Engineer: The target is a YCII-related domain-containing protein from Larkinella, possibly just one domain of it: MPTDFLVLFREPDGRTEPHDPVFAQQHQQHWQEWFSKYGQLGKLAGGQALTLEGRVLRRAEEPAEPGPHRVGTEIVGGYLLLKATDLEEATAIIRECPIFEAGGYAEIRPVMSRGNQ

The starting binder is a nanobody: QVQLQESGGGLVQAGGSLRLSCAASGSTSNIVAMGWYRQAPGKLRELVAAISDGGSTKYADSVKGRFTISRDNAKNTVYLQMNSLKAEDTAVYYCNAKARQWLYDVDYWGQGTQVTVSS

Here is the predicted structure of the unmutated complex.
Amino acid sequence: MPTDFLVLFREPDGRTEPHDPVFAQQHQQHWQEWFSKYGQLGKLAGGQALTLEGRVLRRAEEPAEPGPHRVGTEIVGGYLLLKATDLEEATAIIRECPIFEAGGYAEIRPVMSRGNQ
Amino acid sequence: QVQLQESGGGLVQAGGSLRLSCAASGSTSNIVAMGWYRQAPGKLRELVAAISDGGSTKYADSVKGRFTISRDNAKNTVYLQMNSLKAEDTAVYYCNAKARQWLYDVDYWGQGTQVTVSS
């Protein structure tokens, strides 16, 4: 039975650096190919890229800080919900994705099963 | 498509000030950052300042304390206030907008505006 995995794509906050348009086109092509492959295999259950707007709430009684949350120079740029039989398969699927081409990486976490509700 | 229109460049004496403006039009909903780059003759284009749609800023070390970037989100316009100008600031200044596609940005560029700082 497939299990759900949350994939967090972490990337440098390089949105201020210029991007080579040839690289950008090739990178988007690689994403399209990866999505097509694993979408057809039924492994992709959703996901979105995130904007640079946000709020960080550290304590309920304090004002929100502007987001996104940064750890050093890194941010979470997007997420994906992945269907896989286990963490080893989820890792193999993500190893093929293009996030690594531009200095990004992925954190893969199993989603807890629903309770007996 | 995003179109960028710069204004405000020109000739200025060293120590003087200029304010650059850049208005974005077209498909602006995916713009996540705007900024200014500059290119002097024989040099590579370099970042001057950038501002995200959330208001975070970044500056090149060479302009910190002298230049200020700001954004009017209602007008899709960014400004670069340039104070204490030096001859080394002479360059063509390009407005840049970054439009987010899946986990990577596409850059759009203005045609550039000349800034010349005379002694």

Where does it sit?

Analyst: Numbering each chain sequentially, the binder's CDR3 puts Trp102 and Leu103 against a hydrophobic patch formed by target Phe9, Trp31 and Ala49, while its Arg100 pairs with target Glu11. CDR2, CDR3 and the framework also meet the target's polar loop from Asp13 to Asp20. Every structure and binding outcome here is computed, and none is measured.

Engineer: The first round is Lys58Arg/Gln101Pro. In CDR2, Lys58 hydrogen-bonds to target Thr16, while Gln101 in CDR3 only grazes the target. Would the variant lose grip?

Analyst: No, its predicted grip tightens, making it the running best. Arg58 lies against target Thr16 and forms a salt bridge with Glu17. Pro101 makes no lasting contact but may stiffen CDR3, so either mutation could be responsible.

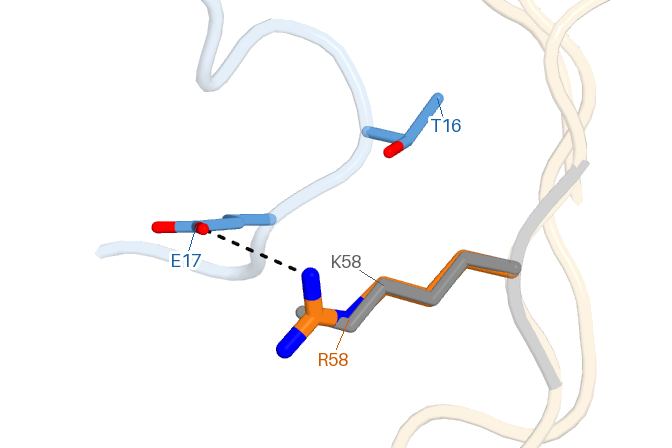
Lys58Arg beside target Thr16 and Glu17, with the old side chain gray, the new one orange and target residues blue. Throughout, dashed lines are the polar contacts of just the one model drawn; the text counts only contacts that most of the models share.

Engineer: How does Asp53Ser/Arg58Lys/Lys98Ala alter recognition? Asp53 rests on target Leu52, Arg58 pairs with Glu17, and Lys98 hydrogen-bonds to the backbone of Arg15 and Glu17.

Analyst: Predicted recognition worsens sharply, with no reliable placement of the binder. Losing Lys98's hold on the loop may contribute, but the three effects cannot be separated.

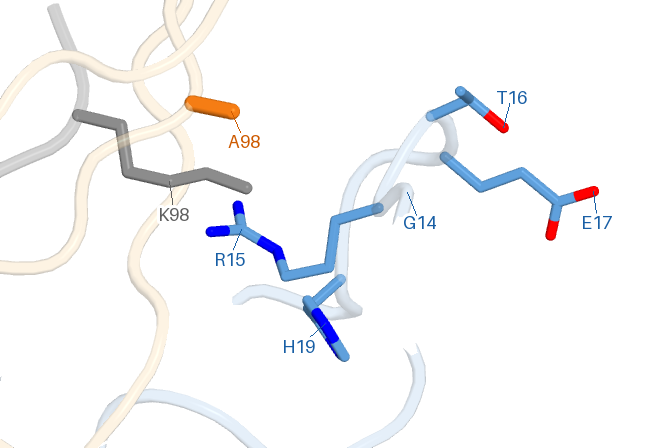
Lys98Ala with the target loop from Gly14 to His19.

Engineer: Lys98Tyr/Arg100Gln/Trp102Val changes that same lysine, the arginine paired with target Glu11, and the tryptophan against target Phe9, Trp31 and Phe35. Does it outperform the running best?

Analyst: No, it is predicted to underperform badly, and its position is uncertain. Glutamine has no charge and valine covers far less surface than tryptophan, so two anchors probably weaken together.

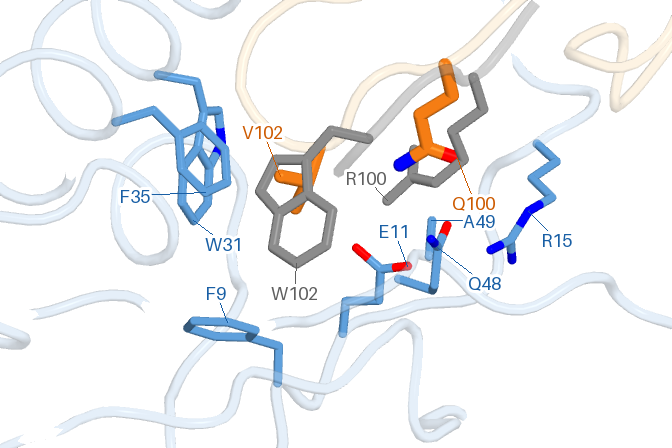
Trp102Val and Arg100Gln near target Phe9, Glu11, Trp31 and Phe35.

Engineer: Asp107 in CDR3 hydrogen-bonds to target His19. Would Asp107Tyr loosen the grip?

Analyst: No, the predicted grip stays about the same, so it is not kept. Tyrosine rests on target His19 and Ala24, but binder Trp102 loses contact with Phe9 and Trp31, perhaps cancelling the gain.

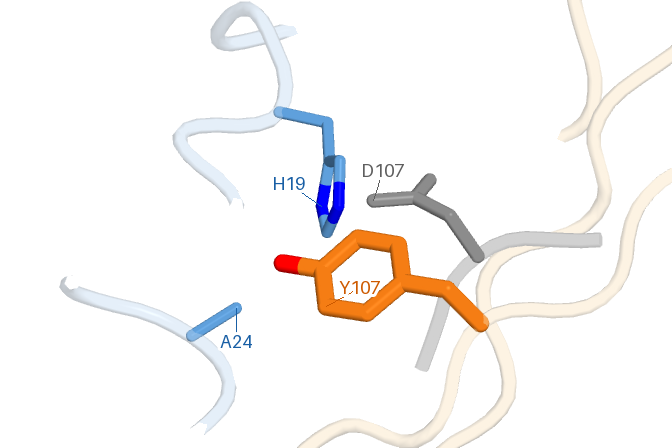
Asp107Tyr beside target His19 and Ala24.

Engineer: What does Ser56Gly/Arg100Ile/Leu103Val do to recognition? Ser56 skims target Thr16, Arg100 pairs with Glu11, and Leu103 nestles among Phe9, Trp31, Ala49, Gly77 and Ile99.

Analyst: Modelled recognition becomes much worse, with no dependable binding arrangement. Isoleucine cannot form the salt bridge, and valine may be too short for the hydrophobic patch.

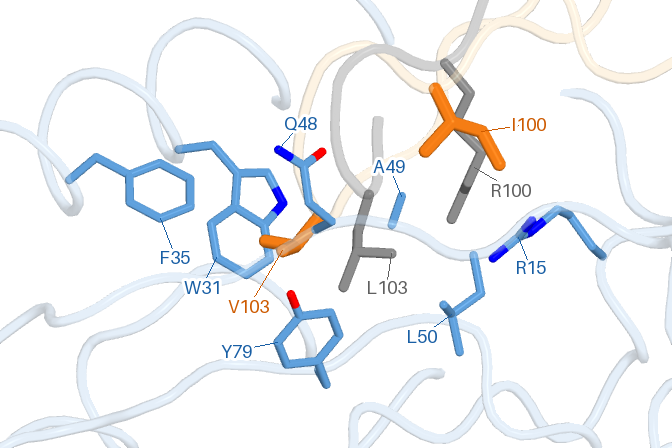
Leu103Val and Arg100Ile near target Arg15, Trp31, Phe35 and Ala49.

Engineer: Arg100Trp/Leu103Ala/Tyr104Leu changes two of those positions again, plus the tyrosine lying against target Gln28 and Trp31. Does it beat the running best?

Analyst: No, it is expected to fall far short, and no convincing complex emerges. Removing the charge while shrinking two neighbouring side chains plausibly undoes CDR3's fit.

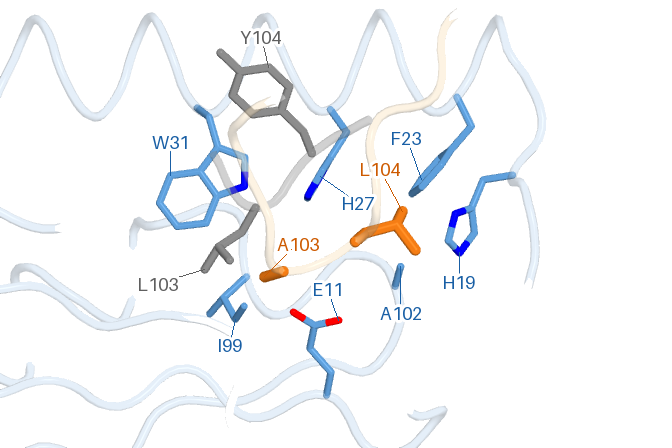
Leu103Ala and Tyr104Leu near target Glu11, His27, Trp31 and Ile99.

Engineer: Would Ile51Asn/Arg100Pro/Asp107Thr cost grip? Ile51 brushes target Thr16, Arg100 holds Glu11, and Asp107 bonds to His19.

Analyst: Yes, the predicted grip loosens greatly, leaving the binder's position unresolved. Every variant so far without a positive charge at 100 fares this way, which suggests the salt bridge matters, although each carries other mutations.

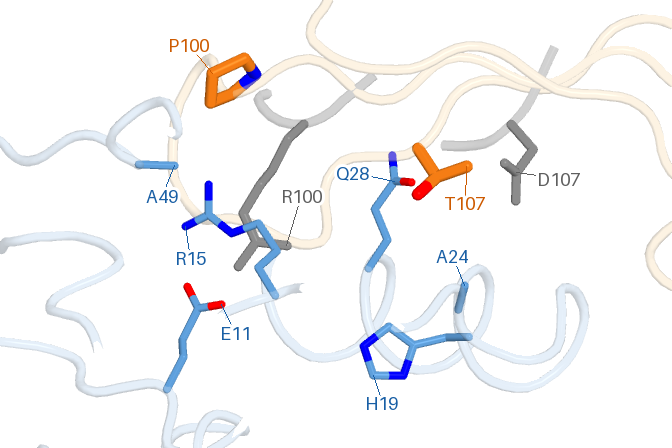
Arg100Pro and Asp107Thr near target Glu11, Arg15, His19 and Ala24.

Engineer: How is recognition affected by Gly54Asp/Ser56Arg/Asp107Tyr? The two CDR2 residues only graze target Leu52 and Thr16, and Asp107 still bonds to His19.

Analyst: Predicted recognition improves, and this becomes the running best. Arg56 forms a salt bridge with target Asp13, despite nearing the positive Arg70. Asp54 has no persistent partner, and Tyr107 meets target Ala24 and hydrogen-bonds to His19's backbone. Since Asp107Tyr alone makes little difference, the CDR2 mutations probably contribute.

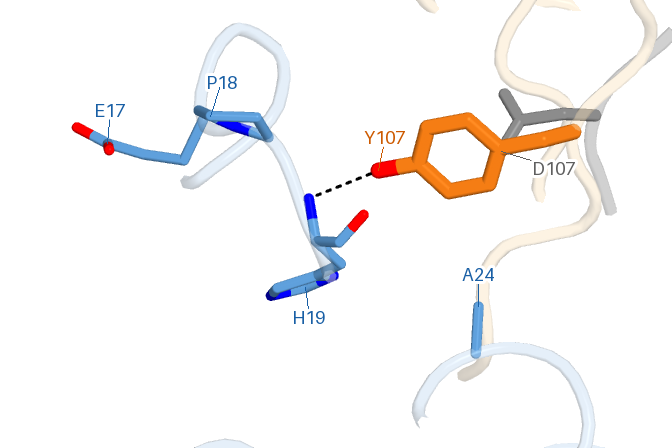
Asp107Tyr with target Glu17, Pro18, His19 and Ala24.

Engineer: Does Arg58Lys/Lys98Ala/Asp105Tyr outperform that design? Arg58 pairs with target Glu17, Lys98 bonds to the backbone of Gly14, Arg15 and Glu17, and Asp105 bonds to His19.

Analyst: Yes, it is predicted to do better, and it takes over as the running best. Lys58 keeps the salt bridge. Ala98 makes almost no contact, but Tyr105 now lies against target Gly14 and Arg15 and bonds to their backbone, apparently taking over Lys98's role. Two of these mutations also appear in the second round's much weaker variant, so their surroundings seem to matter.

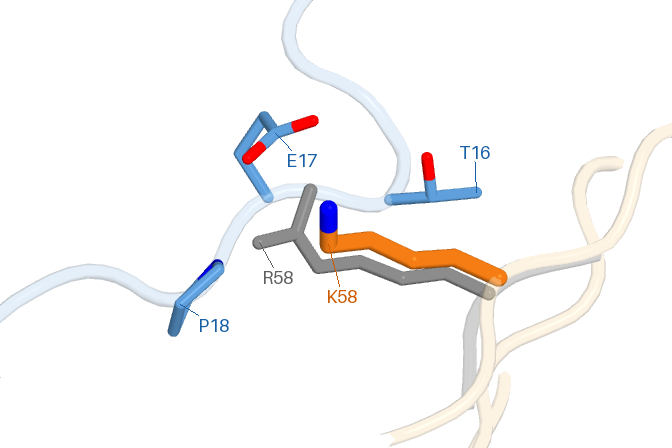
Arg58Lys beside target Thr16, Glu17 and Pro18.

Engineer: Arg56 pairs with target Asp13, and Tyr105 holds Gly14 and Arg15. Would Arg56Gln/Tyr105Gln lose grip?

Analyst: Yes, the modelled grip loosens considerably. Gln56 finds no regular partner, and Gln105 turns to target His19. The binder gives up both a salt bridge and the ring against the loop, and either loss could matter.

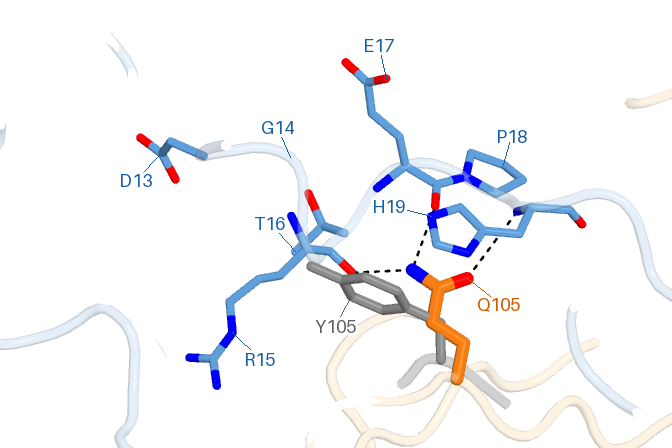
Tyr105Gln with the target loop from Asp13 to His19.

Engineer: How does Asp54Gln/Tyr104Ile change recognition? By now Asp54 forms salt bridges with target Arg15 and Arg70, while Tyr104 rests on His27, Gln28 and Trp31.

Analyst: Predicted recognition deteriorates steeply, with no trustworthy placement. Glutamine cannot balance the arginines' charge, and isoleucine lacks a flat ring to lay against the helix. Both are plausible causes.

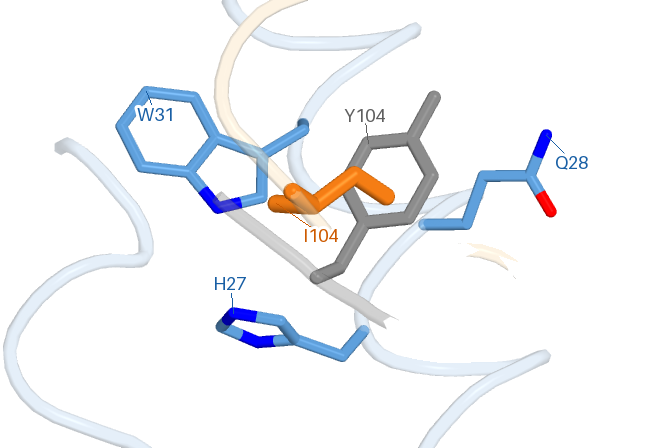
Tyr104Ile beside target His27, Gln28 and Trp31.

Engineer: Tyr107 hydrogen-bonds to target His19 and touches Ala24. Does Tyr107Leu surpass the running best?

Analyst: Yes, it is predicted to bind better and is carried forward. Leucine contacts target His19, Ala24 and now Pro21. In the binder's framework, Trp109 also reaches Pro21, and Tyr37 bonds to His19's backbone. A compact hydrophobic side chain probably lets this edge settle closer.

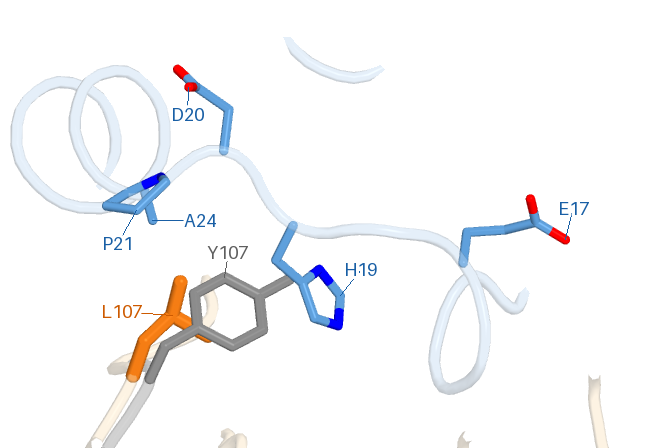
Tyr107Leu among target His19, Asp20, Pro21 and Ala24.

Engineer: Would Ala33Trp/Pro101Val/Trp102Ile weaken the grip? Ala33 in CDR1 touches target Arg15, Pro101 skims Ala49, and Trp102 spans Phe9, Trp31, Phe35, Gln48 and Ala49.

Analyst: Yes, the predicted grip loosens. Trp33 adds backbone hydrogen bonds to target Gly14 and Glu17, and Val101 remains peripheral, but Ile102 retains only Phe35. The gains at the loop seemingly cannot repay the lost hydrophobic coverage.

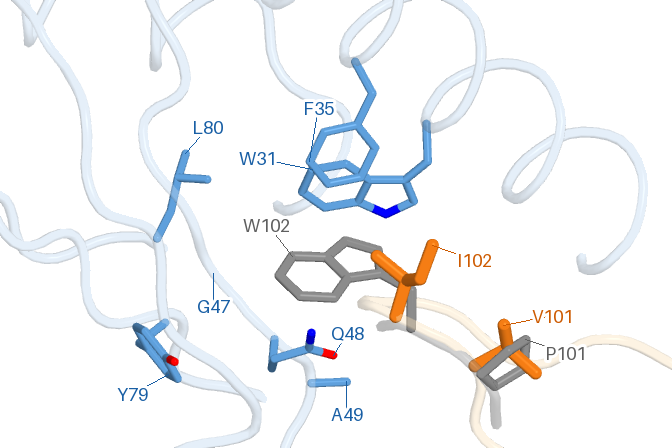
Trp102Ile and Pro101Val near target Trp31, Phe35, Gln48 and Ala49.

Engineer: Leu107 sits against target His19, Pro21 and Ala24. What does Leu107Glu do to recognition?

Analyst: Computed recognition worsens greatly. Glutamate hydrogen-bonds to target His19 but leaves Pro21 and Ala24, and the framework contacts gained with leucine disappear. A charged group likely suits this small nonpolar surface poorly.

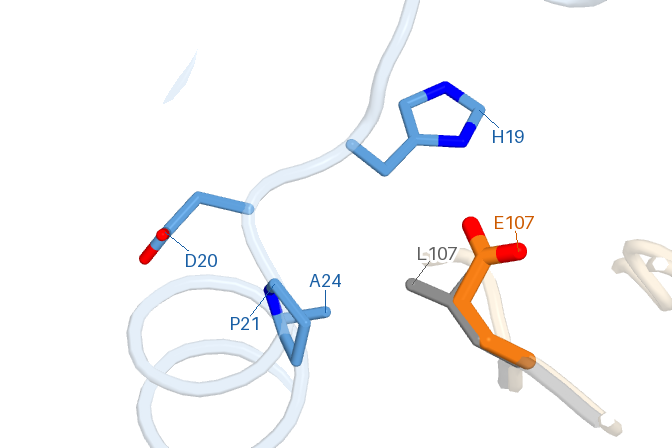
Leu107Glu near target His19, Asp20, Pro21 and Ala24.

Engineer: Does Ala98Arg/Tyr104Gly/Tyr105Val outdo the running best? Ala98 grazes target His19, Tyr104 lies along His27, Gln28 and Trp31, and Tyr105 meets His19 and Arg15's backbone.

Analyst: No, it is predicted to do far worse, without a well-defined complex. Two aromatic contacts vanish together, and arginine may crowd the loop or repel target Arg15.

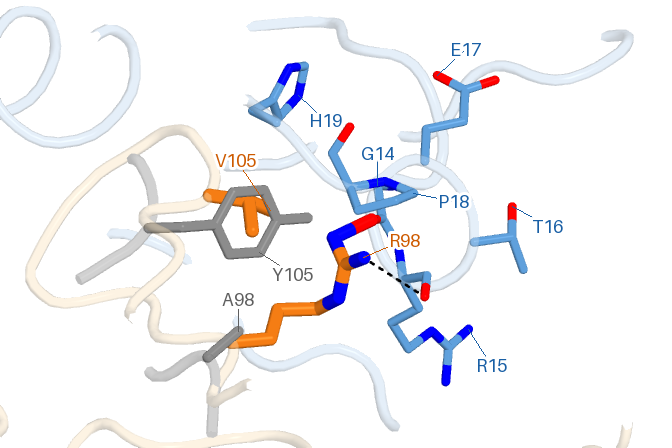
Tyr105Val and Ala98Arg with the target loop from Gly14 to His19.

Engineer: Binder Ala50 in CDR2 touches target Thr16. Would Ala50Asn lose grip?

Analyst: No, the expected grip is about the same, and the running best stands. Asparagine adds a hydrogen bond to target Thr16's backbone, which may only replace bonds that both partners would otherwise make with water.

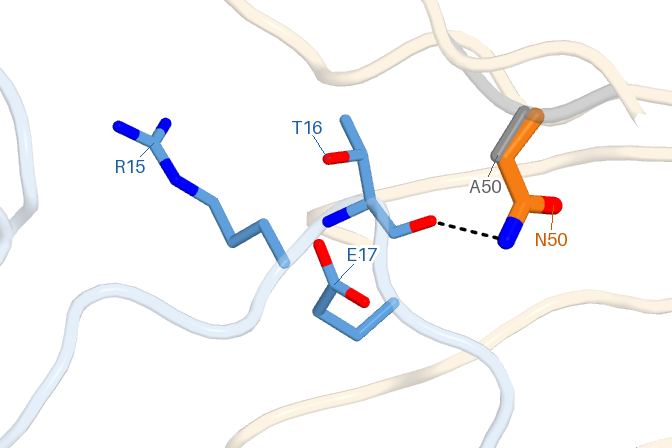
Ala50Asn beside target Arg15, Thr16 and Glu17.

Engineer: How does Leu107Asp alter recognition, with the starting residue replacing the leucine against target His19, Pro21 and Ala24?

Analyst: Predicted recognition worsens. Like glutamate, aspartate bonds to target His19 but misses Pro21 and Ala24, and binder Tyr37 and Trp109 lose their holds on His19 and Pro21. Nonpolar contact again appears more valuable here. The contacts do not explain why glutamate costs more.

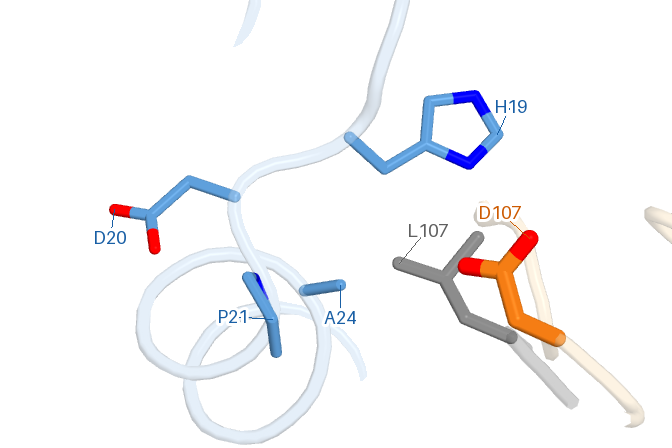
Leu107Asp near target His19, Asp20, Pro21 and Ala24.

Engineer: Does Arg56Thr/Arg100Lys outperform the running best? Arg56 pairs with target Asp13 but lies near Arg15 and Arg70. Arg100 pairs with Glu11, touches Leu52 and bonds to the backbone of Leu50 and Gly77.

Analyst: No, predicted performance is on par, so it is not adopted. Lys100 keeps only the Glu11 salt bridge, suggesting that charge is the main requirement. Thr56 gives up attraction and repulsion together, which may balance out. That points to Tyr105Gln as the likelier cause of the large drop with Arg56Gln/Tyr105Gln.

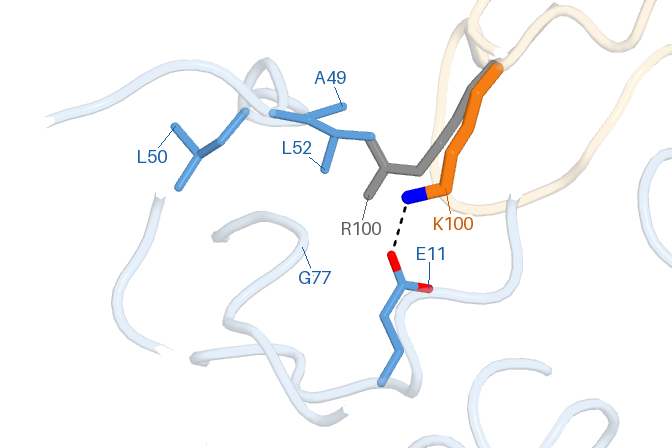
Arg100Lys near target Glu11, Leu50, Leu52 and Gly77.

Engineer: Which design comes out best overall?

Analyst: The one from the Tyr107Leu round: QVQLQESGGGLVQAGGSLRLSCAASGSTSNIVAMGWYRQAPGKLRELVAAISDDGRTKYADSVKGRFTISRDNAKNTVYLQMNSLKAEDTAVYYCNAAARPWLYYVLYWGQGTQVTVSS

It differs from the start by Gly54Asp/Ser56Arg/Lys98Ala/Gln101Pro/Asp105Tyr/Asp107Leu, with position 58 back at lysine. It is predicted to bind far better than the starting nanobody, and its interface is modelled with confidence.

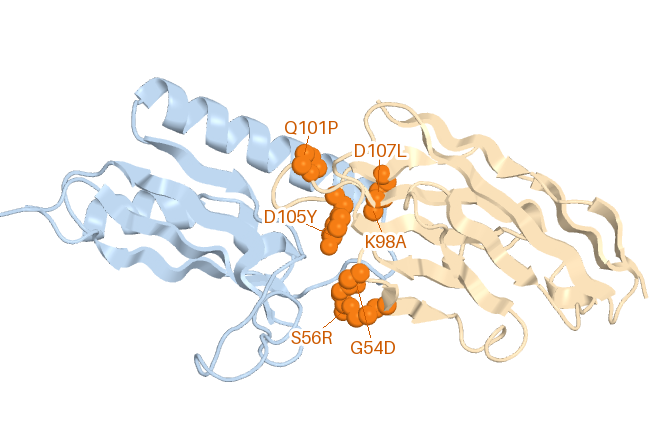
The whole final complex, with the target pale blue, the binder pale orange and side chains that differ from the start as orange spheres.

Engineer: So what does this target want from a binder?

Analyst: The predictions favor a CDR3 with large hydrophobic side chains, Trp102, Leu103 and Tyr104, covering the target's Phe9 and Trp31 region, and a positive residue at 100 facing target Glu11. They also favor tyrosine at 105 against the target's loop, alongside alanine at 98, and leucine at 107 against target Pro21 and Ala24. In CDR2, they support an acid at 54 near target Arg15 and Arg70 and a positive residue at 58 for Glu17, while 50 and 56 appear more tolerant.

The evidence is cleanest at 107, where single mutations argue against acidic side chains. The other warnings come from combined mutations: avoid shrinking residues 102 to 104, replacing the ring at 105, or removing the charge at 100. An added hydrogen bond does not by itself promise better predicted binding, least of all when it costs hydrophobic contact.